Changing a nanobody against a Mesorhizobium pentapeptide repeat protein

Our target is a pentapeptide repeat-containing protein from an unclassified Mesorhizobium, or possibly one domain of it: MRAREIQRSNFQGANLTNVDFTKAELGRAQFHDADISGSRFSFANLARADFRGATFTAPIDFDRAFFFLTRIEGVDLSNSAGLSQWQLNMACGDARTELPSGLTRPEDWPCQFQQE

Our starting nanobody, numbered sequentially along the chain, is: QVQLVESGGGLVQAGGSLRLSCAASGYTLSNYDVGWFRQAPGKEREGVAAMSPSGRKILYADSVKGRFTISRDKGKNTVYLQMDSLKPEDTATYYCAALLASSSVIGELHWGQGTQVTVSS

The predicted pose of the binder on its target:
Amino acid sequence: MRAREIQRSNFQGANLTNVDFTKAELGRAQFHDADISGSRFSFANLARADFRGATFTAPIDFDRAFFFLTRIEGVDLSNSAGLSQWQLNMACGDARTELPSGLTRPEDWPCQFQQE
Amino acid sequence: QVQLVESGGGLVQAGGSLRLSCAASGYTLSNYDVGWFRQAPGKEREGVAAMSPSGRKILYADSVKGRFTISRDKGKNTVYLQMDSLKPEDTATYYCAALLASSSVIGELHWGQGTQVTVSS
């Protein structure tokens, strides 16, 4: 089953290791406490998706995923691939968010307003 | 039934300007995150600009920052992309999209048909 056919918004606590979410529609999807190690999100819509508590112990591919207001507070992204500075600039992280080398924490973290 | 219709594309010389419009019917566009995306021949579709419902969060891809401006007119249920200082690299089909939320399922981007922008050198 290709991820673009998934209609569920709540993956909390799910084992999603090595899943191919390329181009998947994952707007507002909830990954609280999910294990997404080794998964691919290339070109996926992750607008307002919530990764707080997600496990990232194997490389995750975020190449050109759409990170508009994606929740990454406290998330360890140091093992991510394809992550760019402008994706982080769209997202909502905090002081605990860990970044791959070569990327910097945006000045507007944490986000000032509640996500709508 | 939701419909998004882009207009305003065309052929323009490098350094020129275009304004794209995205008119919505079947729903109130200002209730949703909206964005502009583009797809050049042989490439994957990529995000260009996005705006939250309140308009308090507006972001641009690095390649267009300072040249493109997303805006909206609530009275006309329309979102715009003002494109200035156009470059041949901006040649693409441009799509608007809205992040529609339904119940507890995954929010999905709803797309228009696209409008062609061609920038000649």

Every structure and outcome here is computed, so statements about binding reflect predicted interface quality, untested by experiment.

We begin with A50E+I106M, which computationally binds less well than the starting design, our reference. In the reference, A50 in CDR2 sits against target F66 and F68, and I106 in CDR3 touches target Q7. The variant yields no reliable pose. A charge beside those aromatic rings could be costly, but we cannot separate the swaps, and we keep neither.

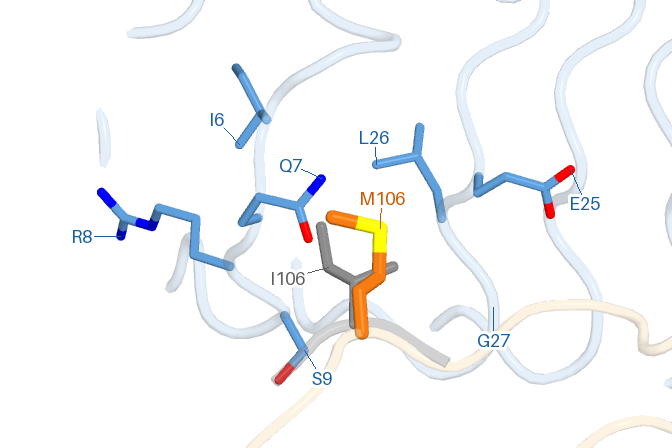
I106M is shown near target Q7, R8 and S9, with the old side chain gray, the new one orange and target residues blue. Dashes in these pictures mark polar contacts in a single prediction; the text counts only contacts that most of the models share.

With I106V, predicted affinity stays about where it was. The smaller valine rests on target R8 and S9 instead of Q7, and binder S54 gains a hydrogen bond to target E116. These changes bring no clear benefit, so isoleucine stays.

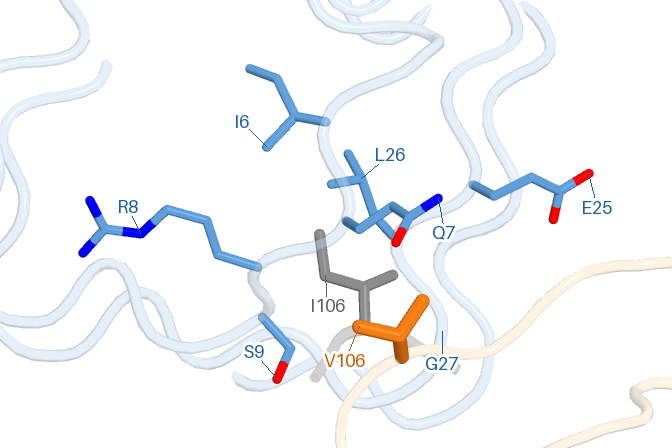
I106V is shown with target Q7, R8 and S9.

S104T+I106V leaves the modelled hold on the target much as it was. S104, in CDR3, only grazes target S9, and threonine finds no lasting partner. Valine now lies against target Q7 and R8. We keep the reference.

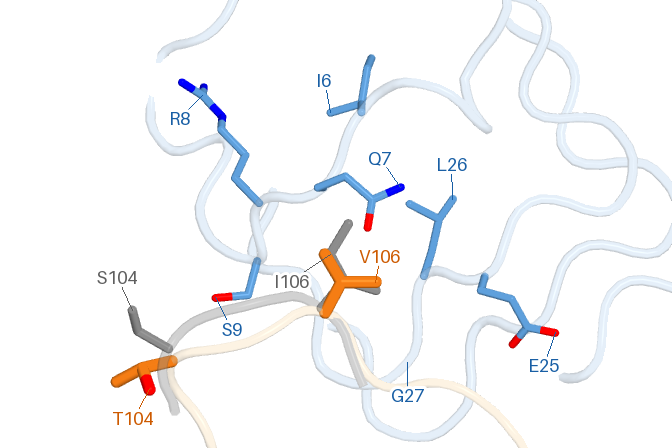
S104T+I106V is shown beside target Q7, R8 and S9.

Computationally, the binder carrying R56N binds comparably to the reference. This CDR2 arginine has no consistent target contact, and asparagine merely brushes target E116. The positive charge seems to contribute little in this pose, and the swap is set aside.

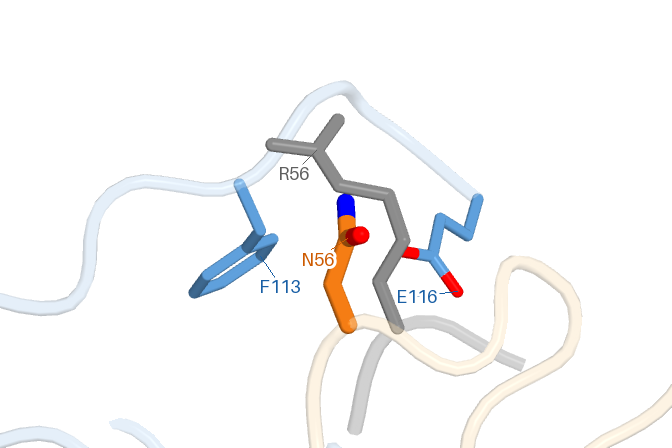
R56N is shown with target F113 and E116.

With S104F, predicted affinity is again about unchanged. Serine's glancing contact with target S9 gives way to a ring with no stable contact, although binder L99 now meets target R48. A large hydrophobic group presumably needs a surface to bury itself against. Serine remains.

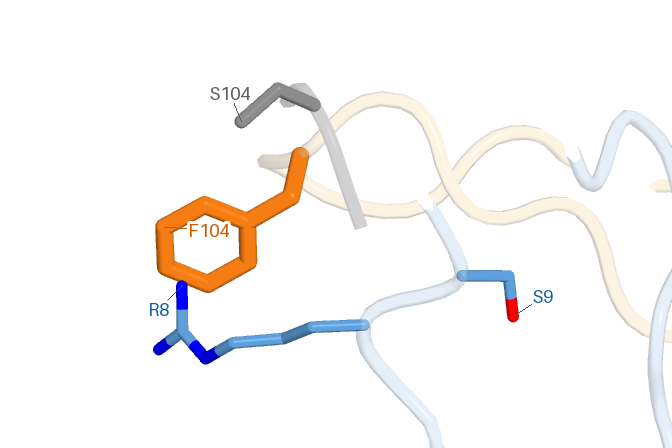
S104F is shown near target R8 and S9.

L109M tightens the predicted hold. Leucine at this CDR3 position makes a backbone hydrogen bond to target E25 and packs against target N45. Methionine keeps both and also reaches target F66, plausibly because its flexible, unbranched chain can settle against the ring. Elsewhere, binder S54 hydrogen-bonds to target E116, and binder K57 to the backbone of target N89. This becomes our reference.

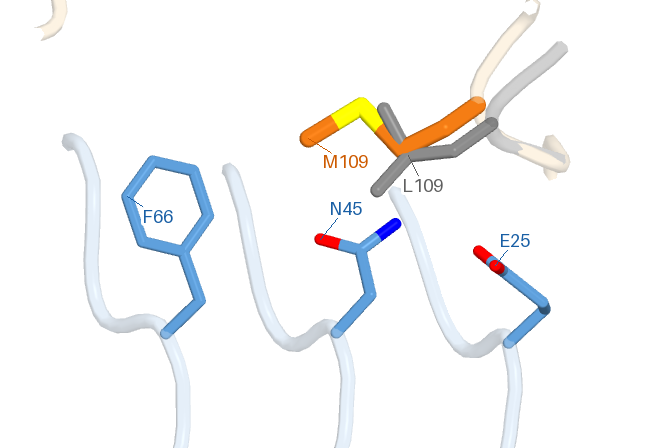
L109M is shown with target E25, N45 and F66.

Computationally, E108K binds about as well as that new reference. Both glutamate and lysine at this CDR3 position lie against target E25. You might expect opposite charges to help, but no salt bridge appears, so the contact may depend more on packing than on charge. The reference stands.

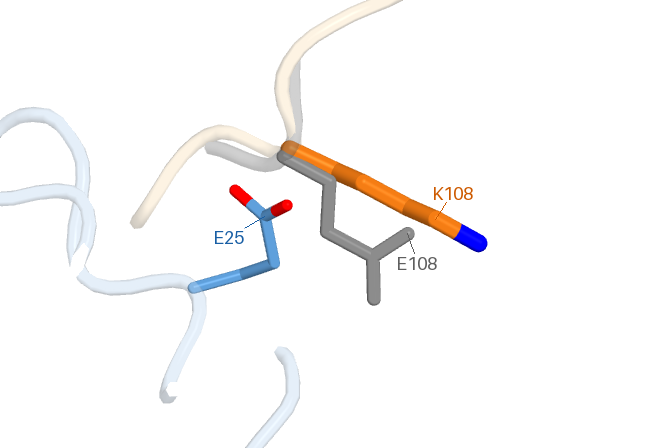
E108K is shown beside target E25.

With S52N, predicted affinity rises. This CDR2 serine touches target F68 and hydrogen-bonds to target E116, while asparagine retains only the F68 contact. Binder S54 also loses its backbone bond to E116, but binder R56 and K57 now pack against target F113. The benefit may therefore come from how the surrounding loop sits. We carry S52N forward.

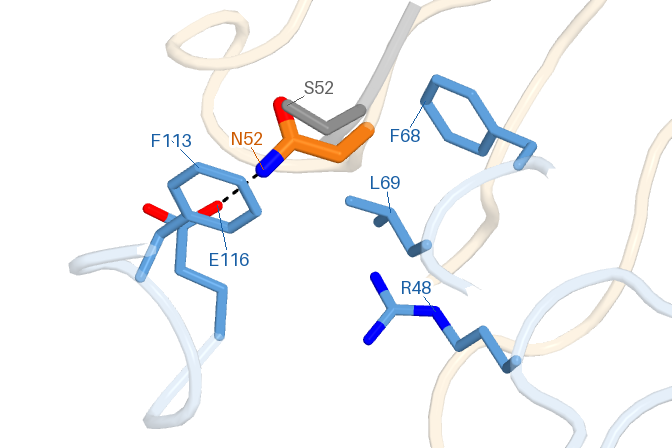
S52N is shown with target F68, F113 and E116.

S103A leaves the modelled hold essentially unchanged. Serine and alanine both rest against target R28, suggesting that the hydroxyl at this CDR3 position is dispensable. With nothing gained, we retain serine.

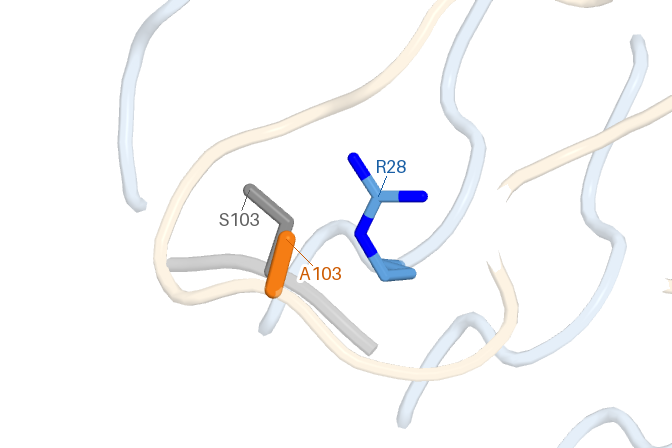
S103A is shown next to target R28.

Computationally, the binder carrying L99H+E108K compares favorably with the reference. At the start of CDR3, leucine touches target G27 and A47, and histidine keeps only A47. Position 108 still lies against target E25. Along the loop, binder S103 and S104 gain backbone hydrogen bonds to target R28 and S9 respectively, and binder I106 trades target F11 for Q7.

Since E108K alone made little difference, histidine may be helping to seat the loop. But that comparison used an earlier reference, and L99H is not tested alone. Both swaps enter the reference.

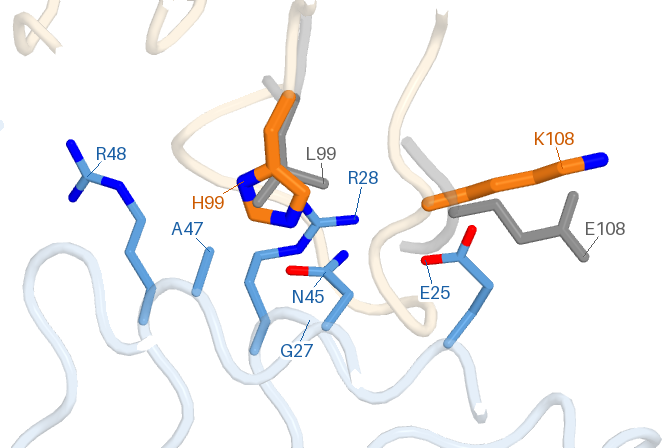
L99H+E108K is shown with target E25, G27 and A47.

With M109F, predicted affinity falls. Phenylalanine preserves the backbone bond to target E25 and the packing on target F66, and adds target N45, which methionine no longer touches in this reference. The contacts do not explain the decline, though a rigid ring may fit less comfortably than a flexible chain. Methionine stays.

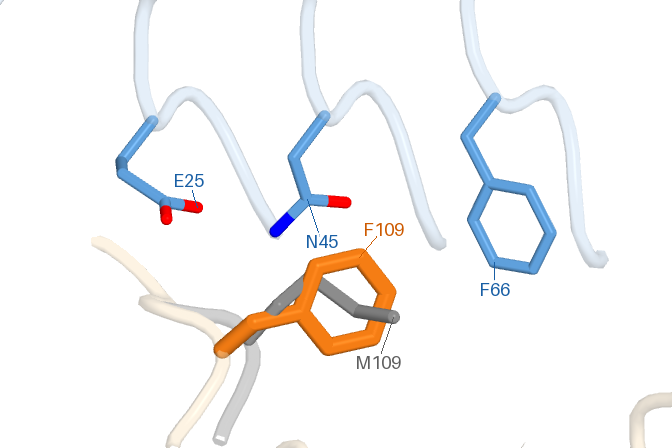
M109F is shown with target E25, N45 and F66.

I106L+K108G leaves the predicted hold much looser. In the reference, I106 packs against target Q7, R8, S9, L26 and A29, with backbone hydrogen bonds to Q7 and R28. Leucine keeps most of the packing but loses R8 and those bonds. Glycine gives up lysine's packing on target E25, only skimming E25 and N45. Even distant CDR2 loses contacts with target F113 and W86. Either swap could be responsible, and we discard both.

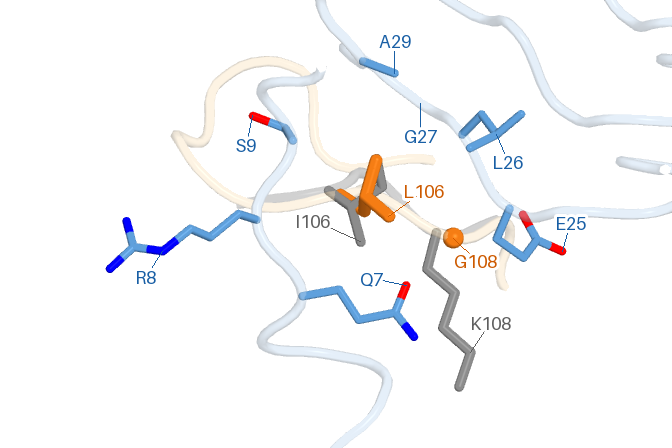
I106L+K108G is shown with target Q7, S9, E25, L26 and A29.

Computationally, G107F binds far less well than the reference. This CDR3 glycine hydrogen-bonds to target G27, backbone to backbone. Phenylalanine loses that bond and leans on target R28, while binder R56 and L59 lose target F113 and W86. Such a close backbone approach probably leaves no room for a ring, so we keep glycine.

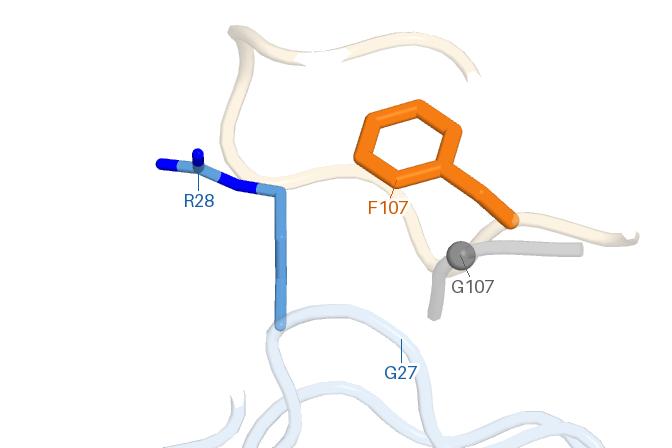
G107F is shown beside target G27 and R28.

With M51P, predicted affinity drops sharply. Methionine only brushes target F68, yet the variant has no dependable pose. Proline removes a backbone hydrogen-bond donor and restricts the chain, so it may distort the start of CDR2, where neighbouring A50 and N52 meet F68. The swap is dropped.

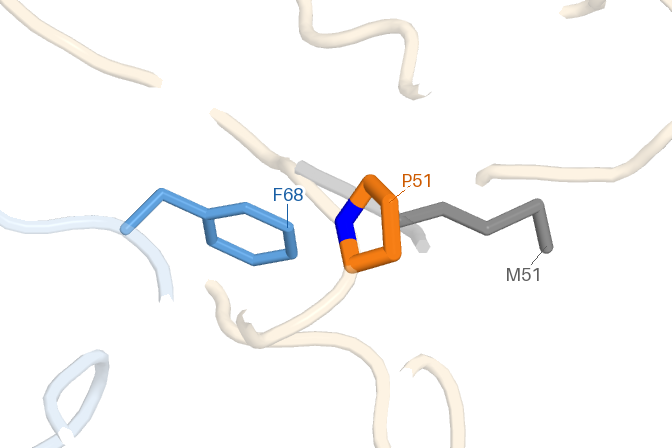
M51P is shown near target F68, with the variant laid onto the earlier design's pose.

A101D greatly loosens the modelled hold. This CDR3 alanine packs against target R48, whereas aspartate contacts target R28 and forms a salt bridge with it. That sounds attractive, but binder L100 and S103 lose their backbone bonds to R28, and S103 its packing there. The new charge pair apparently costs more than it supplies. Alanine stays.

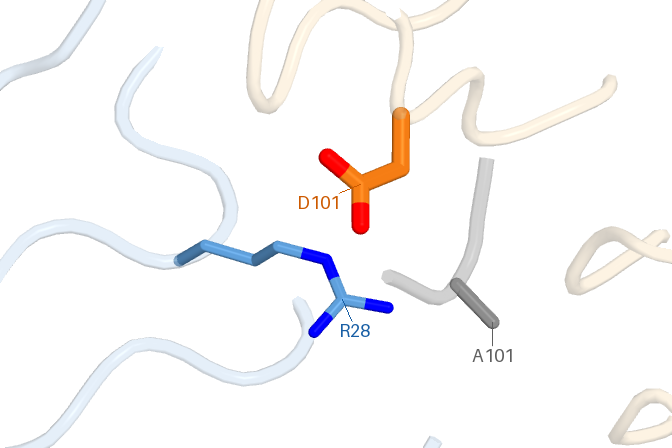
A101D is shown with target R28, the old binder laid onto the new pose.

Computationally, M109H binds much less well than the reference. Methionine offers a backbone bond to target E25 and packing on target F66; with histidine, no trustworthy pose emerges. Taken with leucine and phenylalanine, this suggests a site that prefers a flexible nonpolar chain and tolerates a polar ring least. We retain methionine.

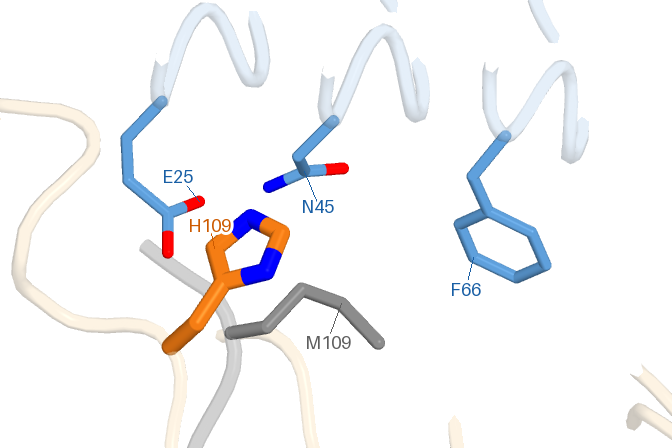
M109H is shown near target E25, N45 and F66, with the variant laid onto the earlier design's pose.

With G107R, predicted affinity falls steeply. The backbone bond to target G27 disappears, and arginine makes only faint contact with G27 and target N45. Binder L100 also loses its bond to target R28. Since phenylalanine fares similarly despite very different chemistry, the likely problem is bulk, or a backbone shape that needs glycine. The reference is unchanged.

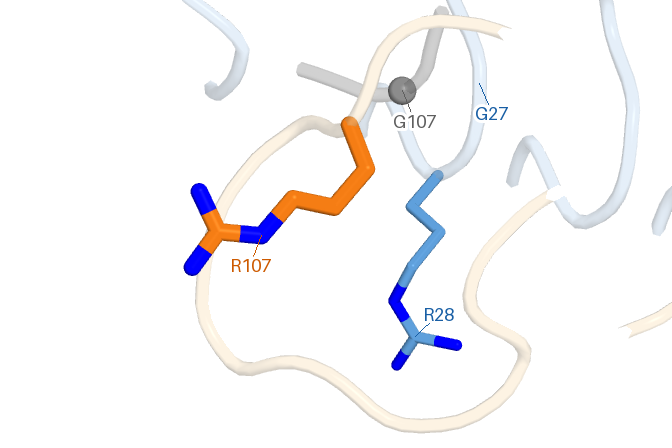
G107R is shown with target G27 and R28.

S103G+I106P leaves the predicted hold roughly as it was. Glycine keeps the backbone bond to target R28 but loses serine's packing. Proline touches target Q7, R8 and S9, giving up isoleucine's backbone bonds and its contacts with target L26 and A29. Binder H99 gains target G27.

The contacts do not readily explain this tolerance. It does caution us against blaming the I106L+K108G result on lost bonds at 106 alone. Neither swap is adopted.

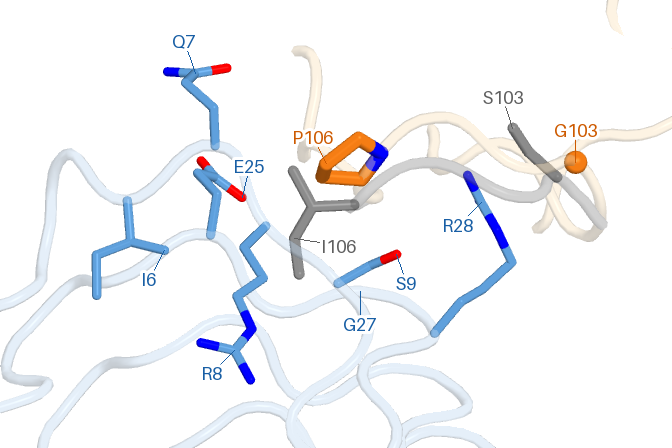
S103G+I106P is shown with target Q7, R8, S9 and R28.

Computationally, N52D compares unfavorably with the reference. Aspartate touches target F68 just as asparagine does, but binder P53 loses its contact with target E116. Serine and asparagine are both neutral, and a negative charge may be unwelcome near that glutamate. Asparagine stays.

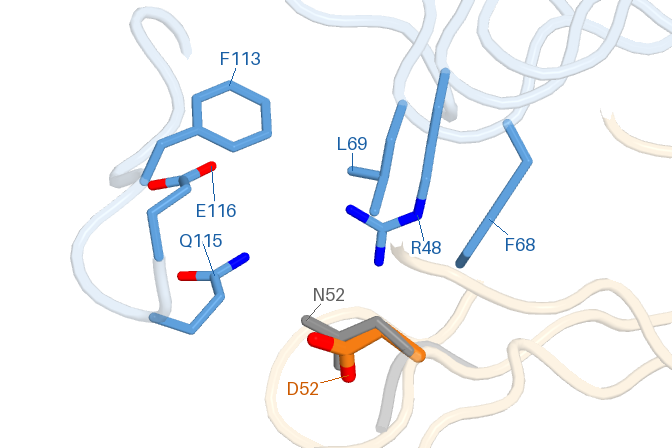
N52D is shown with target F68, F113 and E116.

Our best design overall therefore carries S52N+L99H+E108K+L109M. It has a confidently modelled interface and is predicted to bind far better than the start. Its sequence is: QVQLVESGGGLVQAGGSLRLSCAASGYTLSNYDVGWFRQAPGKEREGVAAMNPSGRKILYADSVKGRFTISRDKGKNTVYLQMDSLKPEDTATYYCAAHLASSSVIGKMHWGQGTQVTVSS

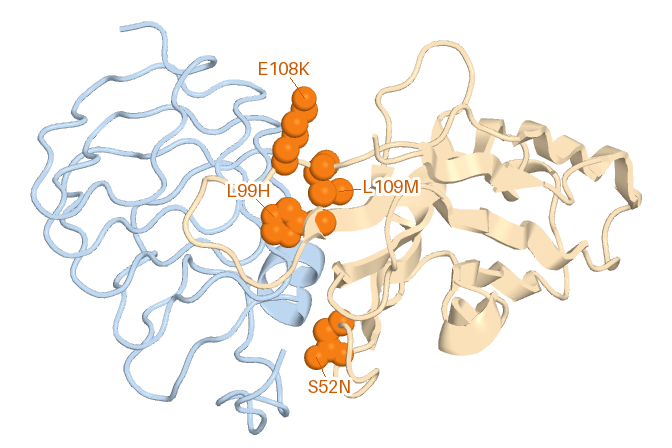
The final complex is shown with the target pale blue, the binder pale orange and the side chains that differ from the start as orange spheres.

So what does this target want? The predictions favor a CDR3 that uses its backbone to meet target Q7, S9, E25, G27 and R28. That means glycine at binder 107, alanine rather than aspartate at 101, and flexible, nonpolar methionine at 109 against target F66. Histidine at 99 and lysine at 108 are favored as a pair. Isoleucine at 106 packs broadly, though valine and proline are tolerated in the settings tried, and the side chains at 103 and 104 appear forgiving.

Around target F68, the models favor neutral asparagine at binder 52, beside small A50. Binder K57 and L59 extend the interface toward target N89 and M90, while binder D33 and K57 form salt bridges with target R48 and D108 respectively, and framework F37 meets target F66. Those last binder positions are never varied, so their preferences remain open.

The predictions argue against bulk at 107, rings at 109, proline at 51, aspartate at 52 or 101, and the pairs A50E+I106M and I106L+K108G. They favor side chains that suit their site while preserving the contacts of the surrounding loop.